# Mutating a nanobody against a staphylococcal Ltp family lipoprotein

The surface covered by this nanobody (VHH) was a patch of helices and loops on an Ltp family lipoprotein from Staphylococcus. It mixed tyrosines and methionines with glutamines and charged side chains.

Target sequence: MAKSINSIYKLHTRYFITYSDTMYMSKQGIYDQLTSDSGEKFTEGNADYAMKHLKANFKENAKKKAKDYAEQQSMSKDAVYDQLVSSYGEKFTEEEAQYAVDNLDK

Starting nanobody: EVQLQASGGGLVQAGGSLRLSCAASRSITKFLTMGWYRQAPGKQRELVASITFFGSTNYPDSVKGRFAISRDNAENTVYLQMNSLKPEDTAVYYCNTRWSPGTEFWGQGTQVTVSS

The predicted pose of the binder on its target:
Amino acid sequence: MAKSINSIYKLHTRYFITYSDTMYMSKQGIYDQLTSDSGEKFTEGNADYAMKHLKANFKENAKKKAKDYAEQQSMSKDAVYDQLVSSYGEKFTEEEAQYAVDNLDK
Amino acid sequence: EVQLQASGGGLVQAGGSLRLSCAASRSITKFLTMGWYRQAPGKQRELVASITFFGSTNYPDSVKGRFAISRDNAENTVYLQMNSLKPEDTAVYYCNTRWSPGTEFWGQGTQVTVSS
């Protein structure tokens, strides 16, 4: 039996919130993790719905992820910025990545 | 830096089973994805199992139904249960993790040899 639309929405919201708030992922990074065959395998429609109706502080996520890279991987500010914006990496926006590296020493 | 140590390989007759273990040097609770890959001589490394943070698994058709990946966050360990082994499963098996998007760490391999 298919779950109700409300139950599906609630499940997708929980996954989104966890990837955002526990793993400090970017908006695009979460979308890709939710929809990919190696990820959670959500349909694009369900992922689009979750992304459209949820808010997260992606500048704060970028800041926290930058701290993880700098501390755990011993990366320079320039390397952290590149990893944050990379289409093969975290996929943060340039604004989010710049905010993150500007606040890395604080 | 994450260090991964794969173990549990060996020689087994066709139809037999092996269980591989991959121990991580730190907590795996926040690892995005963990997986097992294999490489036979002269072939490309190929995925045989992966598992996400939420426990979603992925297997290629060649091992689906025979291999099962699981994770034990309390022991910082990922397992690969390999059943109904065939000679074509002979390879060096590697575990890896996607710590975050675009950042992977690999363990050293463990040899699995399946005799006919």

All structures and binding effects here came from a structure prediction model, not from experiments. Numbering is sequential along each chain and follows no antibody scheme.

At the start, the binder's CDR1 and CDR2 covered the target region around Tyr19, Met23 and Glu40, while CDR3 reached target Tyr69, Gln83 and Glu90. Each trial mutated the best design so far, called the parent, and was compared with it.

## Trial 1: Thr33His and Phe54Arg

Thr33His in CDR1 with Phe54Arg in CDR2 ranked far lower than the parent. Phe54 had rested against target Tyr15, Thr18, Tyr19 and Glu40, while Thr33 only grazed target Gln33 and Ser38. The mutant could not be placed reliably. Putting a charge among aromatic rings was a plausible cause, though neither mutation was tested alone.

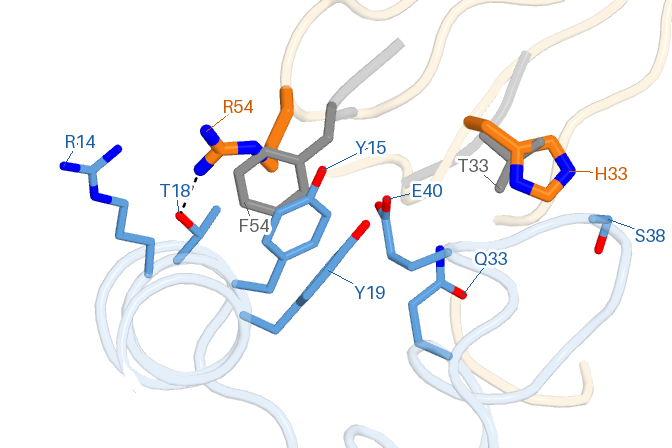
Phe54Arg and Thr33His near target Tyr15, Tyr19, Gln33 and Glu40, with old side chains gray, new ones orange and target residues blue. Dashes in these pictures mark polar contacts in a single prediction; the discussion ignores those that don't recur across predictions.

## Trial 2: Ser56Thr and Gly102Glu

Combining Ser56Thr in CDR2 with Gly102Glu in CDR3 sharply decreased predicted affinity. Ser56 had hydrogen-bonded to target Glu40, and Gly102 had brushed target Gln83, Tyr88 and Gly89. No dependable binding mode emerged. Threonine retained a hydroxyl, so the bulk and charge of glutamate seemed the likelier problem.

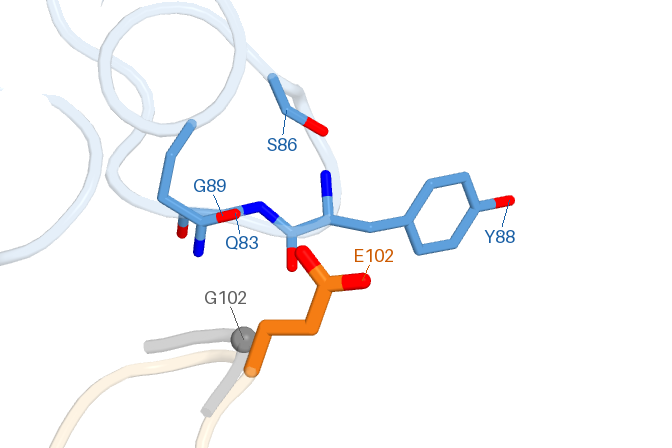
Gly102Glu beside target Gln83, Tyr88 and Gly89.

## Trial 3: Phe53Met and Pro101Gly

With Phe53Met in CDR2 and Pro101Gly in CDR3, the nanobody was much less likely to bind, by the model. Phe53 had leaned on target Thr18 and Met23. Pro101 had touched target Glu90 and hydrogen-bonded through its backbone to target Gln83. Both replacements added flexibility, which might explain why the mutant's position was uncertain.

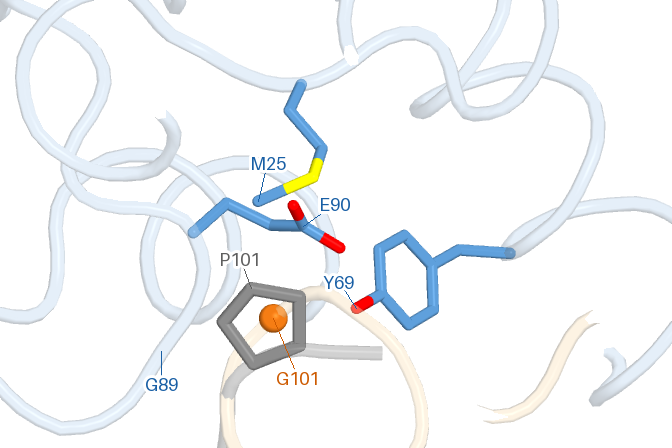
Pro101Gly with target Tyr69, Gly89 and Glu90.

## Trial 4: Phe53Val

Phe53Val left predicted affinity about unchanged, and the parent was retained. Valine kept the contact with target Met23 and exchanged Thr18 for Tyr19. A small hydrophobic side chain apparently served here as well as an aromatic ring.

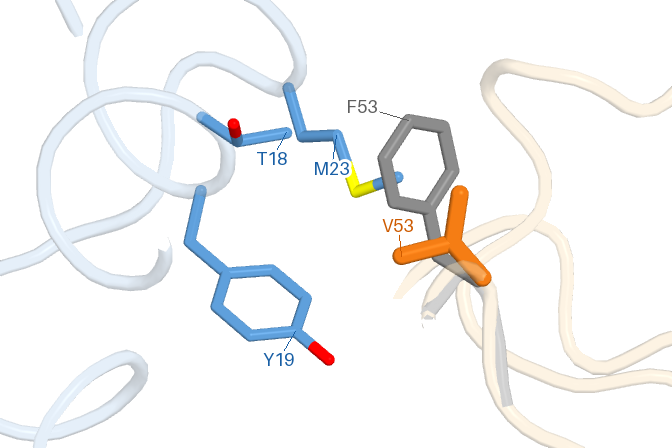
Phe53Val among target Thr18, Tyr19 and Met23.

## Trial 5: Phe53Leu and Ser56Thr

Phe53Leu plus Ser56Thr was predicted to stabilize the complex, and this became the parent. Leu53 settled against target Tyr19 instead of Thr18 and Met23. Thr56 preserved the hydrogen bond to target Glu40 and added packing against Glu40 and Lys41, as might be expected from an extra methyl group. In CDR3, the hydrogen bond to target Tyr69 passed from Ser100 to Thr103. The gain could not be divided between the mutations, but it made Gly102Glu the stronger suspect in trial 2.

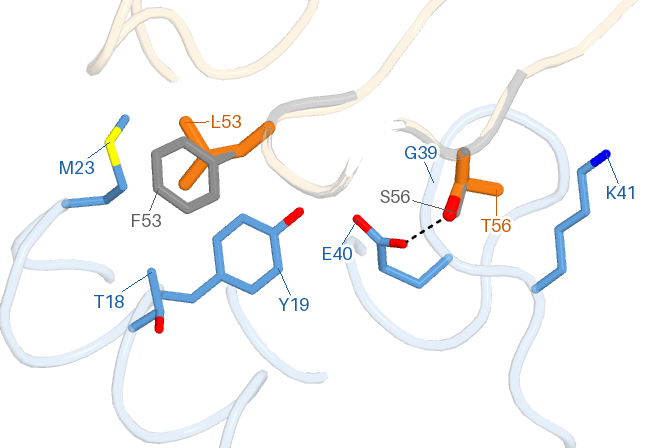
Phe53Leu and Ser56Thr with target Tyr19, Met23, Glu40 and Lys41.

## Trial 6: Thr33Ser

Thr33Ser ranked level with the parent and was not adopted. Threonine's faint contacts with target Gln33 and Ser38 gave way to no persistent contact. Binder Lys30 also left target Thr22, and CDR3 lost backbone bonds to target Tyr69 and Gln83, without evident cost. The methyl at position 33 seemed dispensable.

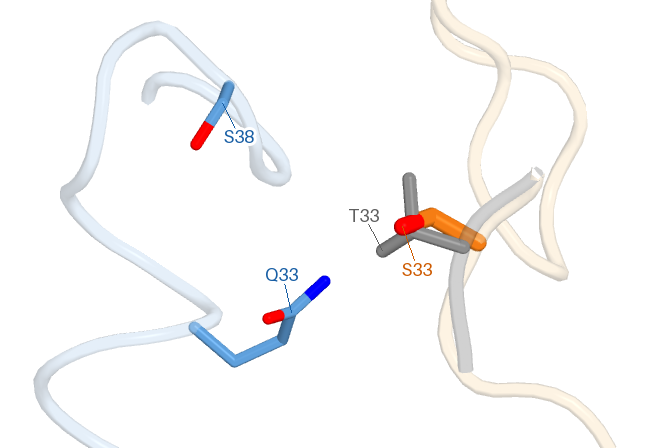
Thr33Ser next to target Gln33 and Ser38.

## Trial 7: Thr56Asn

The modelled interaction got much weaker with Thr56Asn. Asparagine bonded to the backbone of target Glu40 but gave up threonine's packing against Glu40 and Lys41. Farther away, binder Trp99 lost target Gln72 and Ser100 lost target Lys65, while regaining Tyr69. Polarity alone was evidently insufficient, and a short hydroxyl side chain probably matched this loop better.

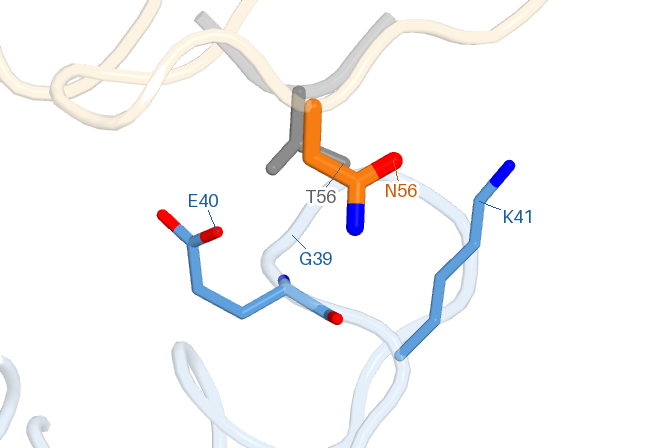
Thr56Asn against target Gly39, Glu40 and Lys41.

## Trial 8: Gly102Phe and Thr103Tyr

Gly102Phe and Thr103Tyr, both in CDR3, were together predicted to destabilize the complex severely. Phe102 lay against target Tyr88 and Tyr103 against target Gln73. These contacts replaced Gly102's backbone bond to target Gln83 and Thr103's bonds to target Tyr69 and Gln83. Binder Glu1, Lys30 and Leu32 also lost contacts, suggesting that the added bulk shifted the nanobody.

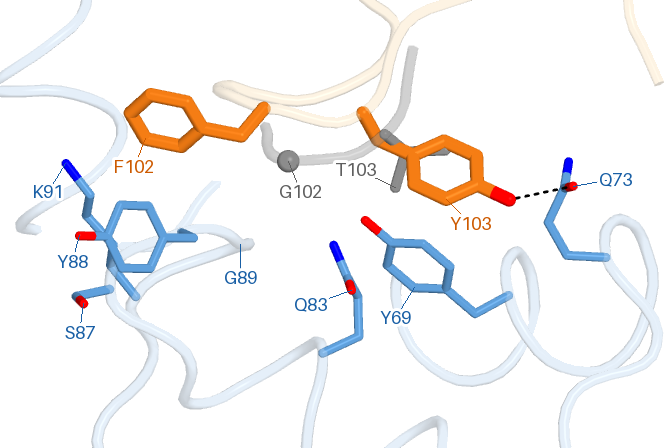
Gly102Phe and Thr103Tyr near target Tyr69, Gln73, Gln83 and Tyr88.

## Trial 9: Thr52Ile

Predicted affinity fell steeply with Thr52Ile in CDR2. Threonine had fitted against target Gly39 and Glu40 and hydrogen-bonded to Glu40, whereas the mutant had no trustworthy placement. Isoleucine is also branched, but is larger and lacks the hydroxyl, so it may have crowded the loop or left the carboxylate short of a partner.

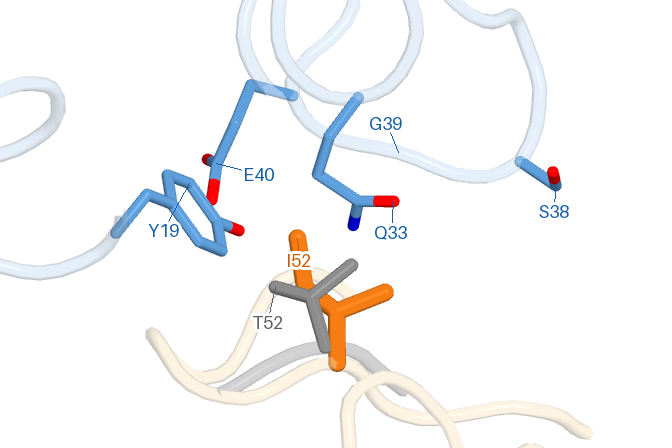
Thr52Ile beside target Ser38, Gly39 and Glu40.

## Trial 10: Pro101Ala

Pro101Ala made binding far less likely, by the model. Alanine still touched target Glu90, but proline's backbone bonds to target Tyr69 and Gln83 disappeared. Neighboring Ser100 swapped target Lys65 for Tyr69, and Thr103 lost target Gln83. Alanine presumably offered neither a ring to hold the loop's shape nor a polar group to compensate.

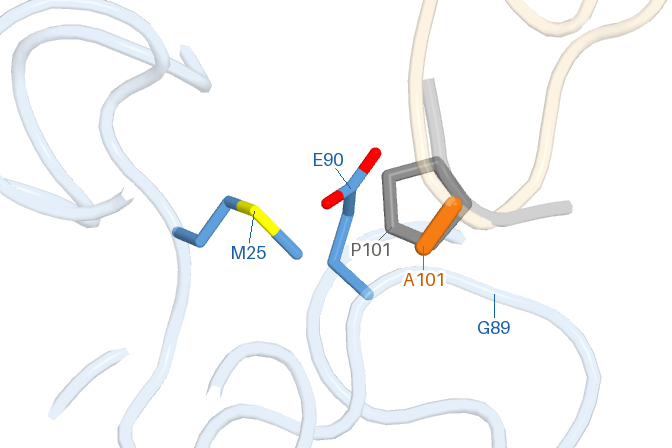
Pro101Ala with target Met25, Gly89 and Glu90.

## Trial 11: Phe31Ile and Leu53Tyr

Phe31Ile in CDR1 paired with Leu53Tyr ranked lower than the parent. Position 31 only skimmed target Met23 before and after. Tyr53 left target Tyr19 for Thr18 and Met23, as seen with the original phenylalanine. New contacts formed, including binder Asn58 with target Lys41, but Trp99 came away from target Asp68 and Tyr69. That loss may have outweighed the gains, and either mutation could have caused it.

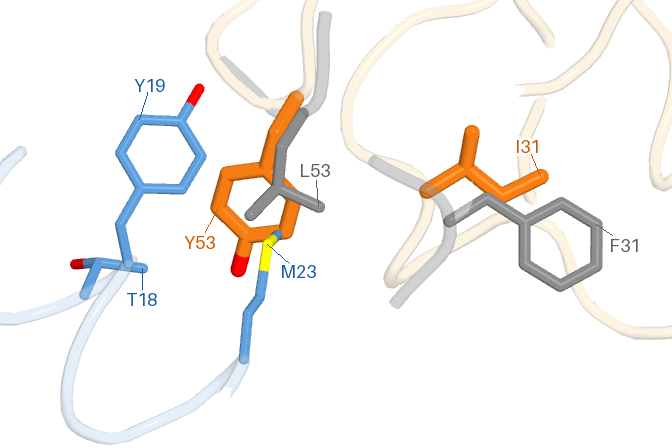
Leu53Tyr and Phe31Ile near target Thr18, Tyr19 and Met23.

## Trial 12: Thr56Tyr

Thr56Tyr was predicted to destabilize the complex greatly. Threonine had engaged target Glu40 and Lys41 at close range, and with tyrosine the model found no convincing arrangement. Tyrosine carries its hydroxyl at the far end of a large ring, probably too far out to do the same job.

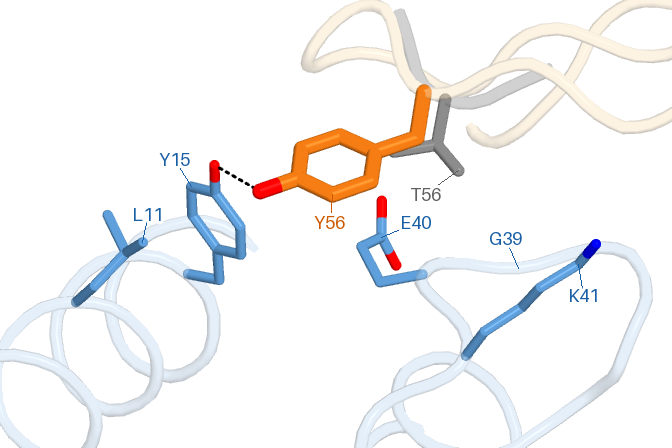
Thr56Tyr with target Tyr15, Glu40 and Lys41.

## Trial 13: Arg98Glu

Arg98Glu in CDR3 increased predicted affinity and was carried forward into the new parent. Arginine had hydrogen-bonded to target Gln33, while glutamate made no lasting target contact. Binder Phe54 gained target Arg14, but Pro101 and Gly102 lost backbone bonds to target Tyr69 and Gln83, respectively. The contacts did not readily explain the improvement, and an effect of the charge reversal on loop shape remained a guess.

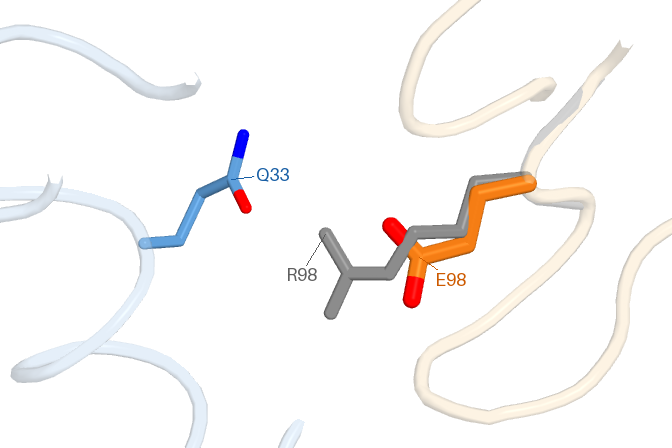
Arg98Glu and target Gln33.

## Trial 14: Phe54Tyr and Pro101Asp

Phe54Tyr with Pro101Asp ranked far below the parent. Phe54 had been surrounded by target Arg14, Tyr15, Thr18, Tyr19 and Glu40, and Pro101 had engaged target Gln83 and Glu90. The mutant's docking was unresolved. Aspartate might have been repelled by Glu90, and the tyrosine hydroxyl might have fitted poorly.

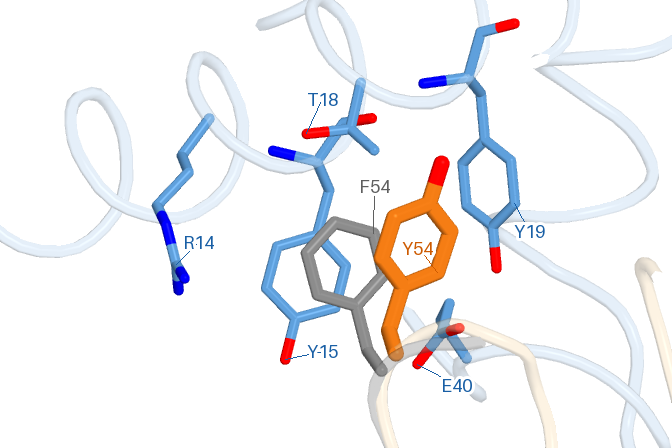
Phe54Tyr laid onto the earlier design's pose, with target Arg14, Tyr15, Tyr19 and Glu40.

## Trial 15: Gly102Ala

With Gly102Ala, the modelled interaction got far weaker. Glycine had only lightly met target Gln83, Tyr88 and Gly89, whereas alanine pressed against Gln83 and Gly89. Binder Glu1 lost its backbone bonds to target Gln72 and Gln73, and Lys30 left target Thr22, although Arg26 and Ser100 gained hydrogen bonds. Even a methyl seemed to displace the nanobody, consistent with the glutamate and phenylalanine trials.

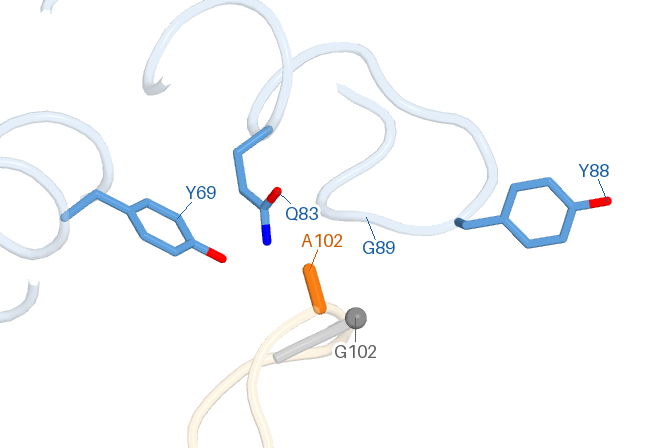
Gly102Ala beside target Gln83, Tyr88 and Gly89.

## Trial 16: Phe105Leu

Predicted affinity decreased with Phe105Leu in CDR3. The ring had lain against target Gln73, and leucine kept no consistent contact. Binder Glu1 again lost its bonds to target Gln72 and Gln73, and Leu32 lost target Met23. The broader ring probably helped support this edge of the interface.

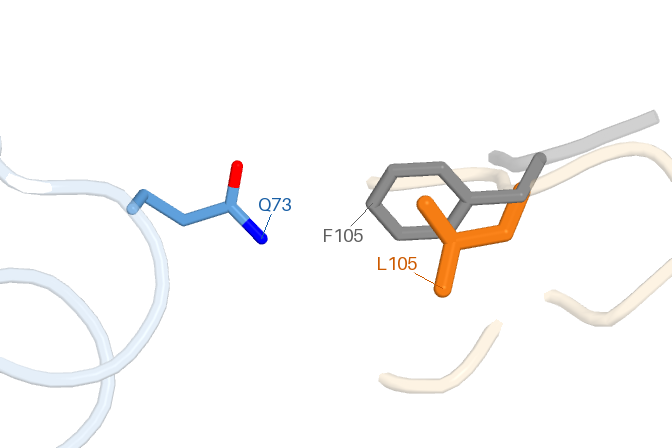
Phe105Leu next to target Gln73.

## Trial 17: Leu53Phe and Phe105Pro

The model rated Leu53Phe plus Phe105Pro much less likely to bind. In the parent, Leu53 had contacted target Tyr19 and Met23, and Phe105 target Gln73. The mutant could not be positioned with any certainty. Since the starting design had accommodated Phe53, suspicion fell on proline, which removed the aromatic ring and constrained the backbone.

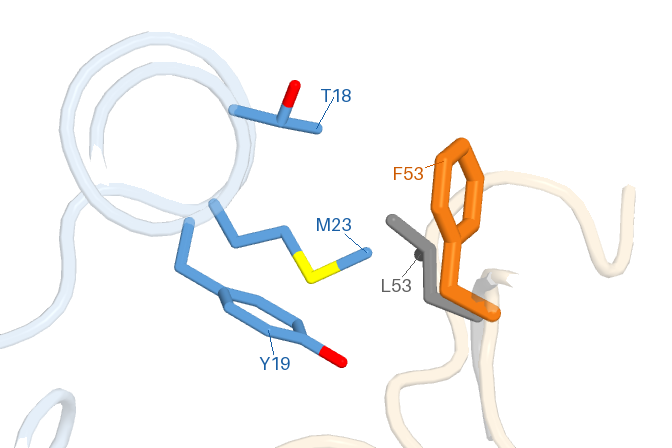
Leu53Phe among target Thr18, Tyr19 and Met23.

## Trial 18: Ser50Asp and Phe54Tyr

The modelled interaction got weaker with Ser50Asp and Phe54Tyr, both in CDR2. Position 50 stayed in marginal contact with target Ser38. Tyr54 kept target Tyr15 and Thr18 but lost Arg14, Tyr19 and Glu40. Binder Thr56 also left target Lys41, while Pro101 gained target Gly89. The hydroxyl may have unseated the ring, although an effect of the new charge could not be excluded.

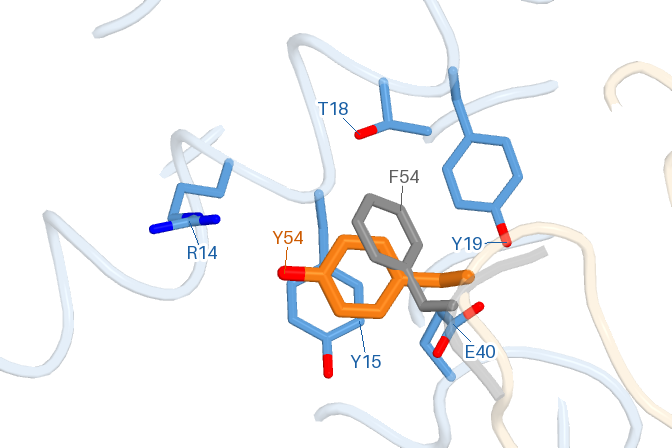
Phe54Tyr with target Arg14, Tyr15, Thr18, Tyr19 and Glu40.

## Trial 19: Leu53Ile and Pro101Ser

Leu53Ile with Pro101Ser was predicted to leave the complex about equally stable, so the parent stayed. Isoleucine reproduced leucine's contacts with target Tyr19 and Met23. Serine lost proline's backbone bond to target Gln83 but still touched Glu90, bonding to it through its own backbone and also to the backbone of target Gly89. These bonds may have supplied the compensation that alanine lacked.

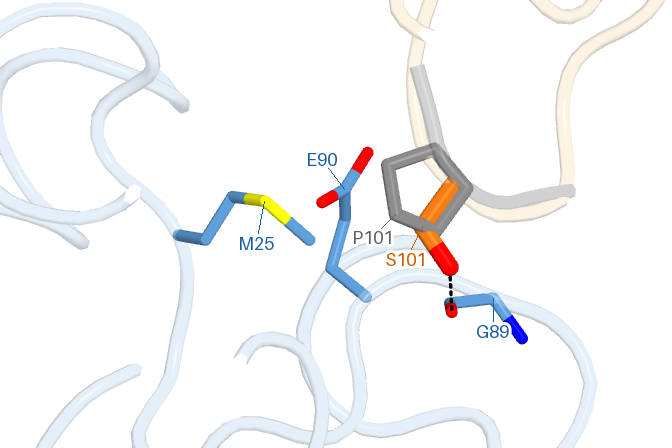
Pro101Ser with target Met25, Gly89 and Glu90.

## The best design and what the target wants

The best design came from trial 13. It carried Phe53Leu, Ser56Thr and Arg98Glu, ranked far higher than the start, and had a confidently predicted interface.

Final nanobody: EVQLQASGGGLVQAGGSLRLSCAASRSITKFLTMGWYRQAPGKQRELVASITLFGTTNYPDSVKGRFAISRDNAENTVYLQMNSLKPEDTAVYYCNTEWSPGTEFWGQGTQVTVSS

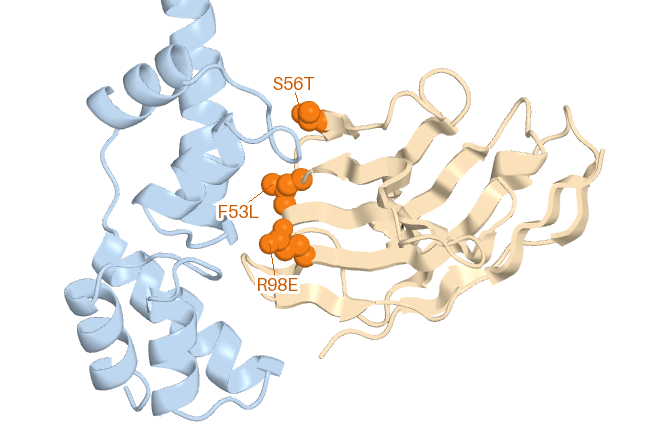
The final complex, with the target pale blue, the binder pale orange and side chains that differ from the start as orange spheres.

In CDR2, the predictions favored short hydroxyl side chains facing target Glu40, with threonine at both 52 and 56. Isoleucine at 52 and asparagine or tyrosine at 56 were costly. Position 53 accepted several hydrophobic residues against target Tyr19 and Met23, with leucine in the best design. Phenylalanine appeared preferable at 54, among target Tyr15 and Tyr19, though its replacements were only tested in pairs.

In CDR3, the predictions favored glutamate over arginine at 98, proline or possibly serine at 101, glycine at 102 and phenylalanine at 105 against target Gln73. Thr103 bonded to target Tyr69 and Gln83 but was never changed alone. Binder Leu32, on the target's tyrosine and methionine patch, Trp99, against target Tyr69 and its neighbors, and Ser100, bonded to target Lys65 and Glu90, also carried the modelled interface but were never mutated.

Overall, the predictions favored hydrophobic side chains against the target's helices and small residues against its loops. The things to avoid were added bulk at binder positions 52 and 102, anything larger than threonine at 56, alanine at 101 and loss of the ring at 105.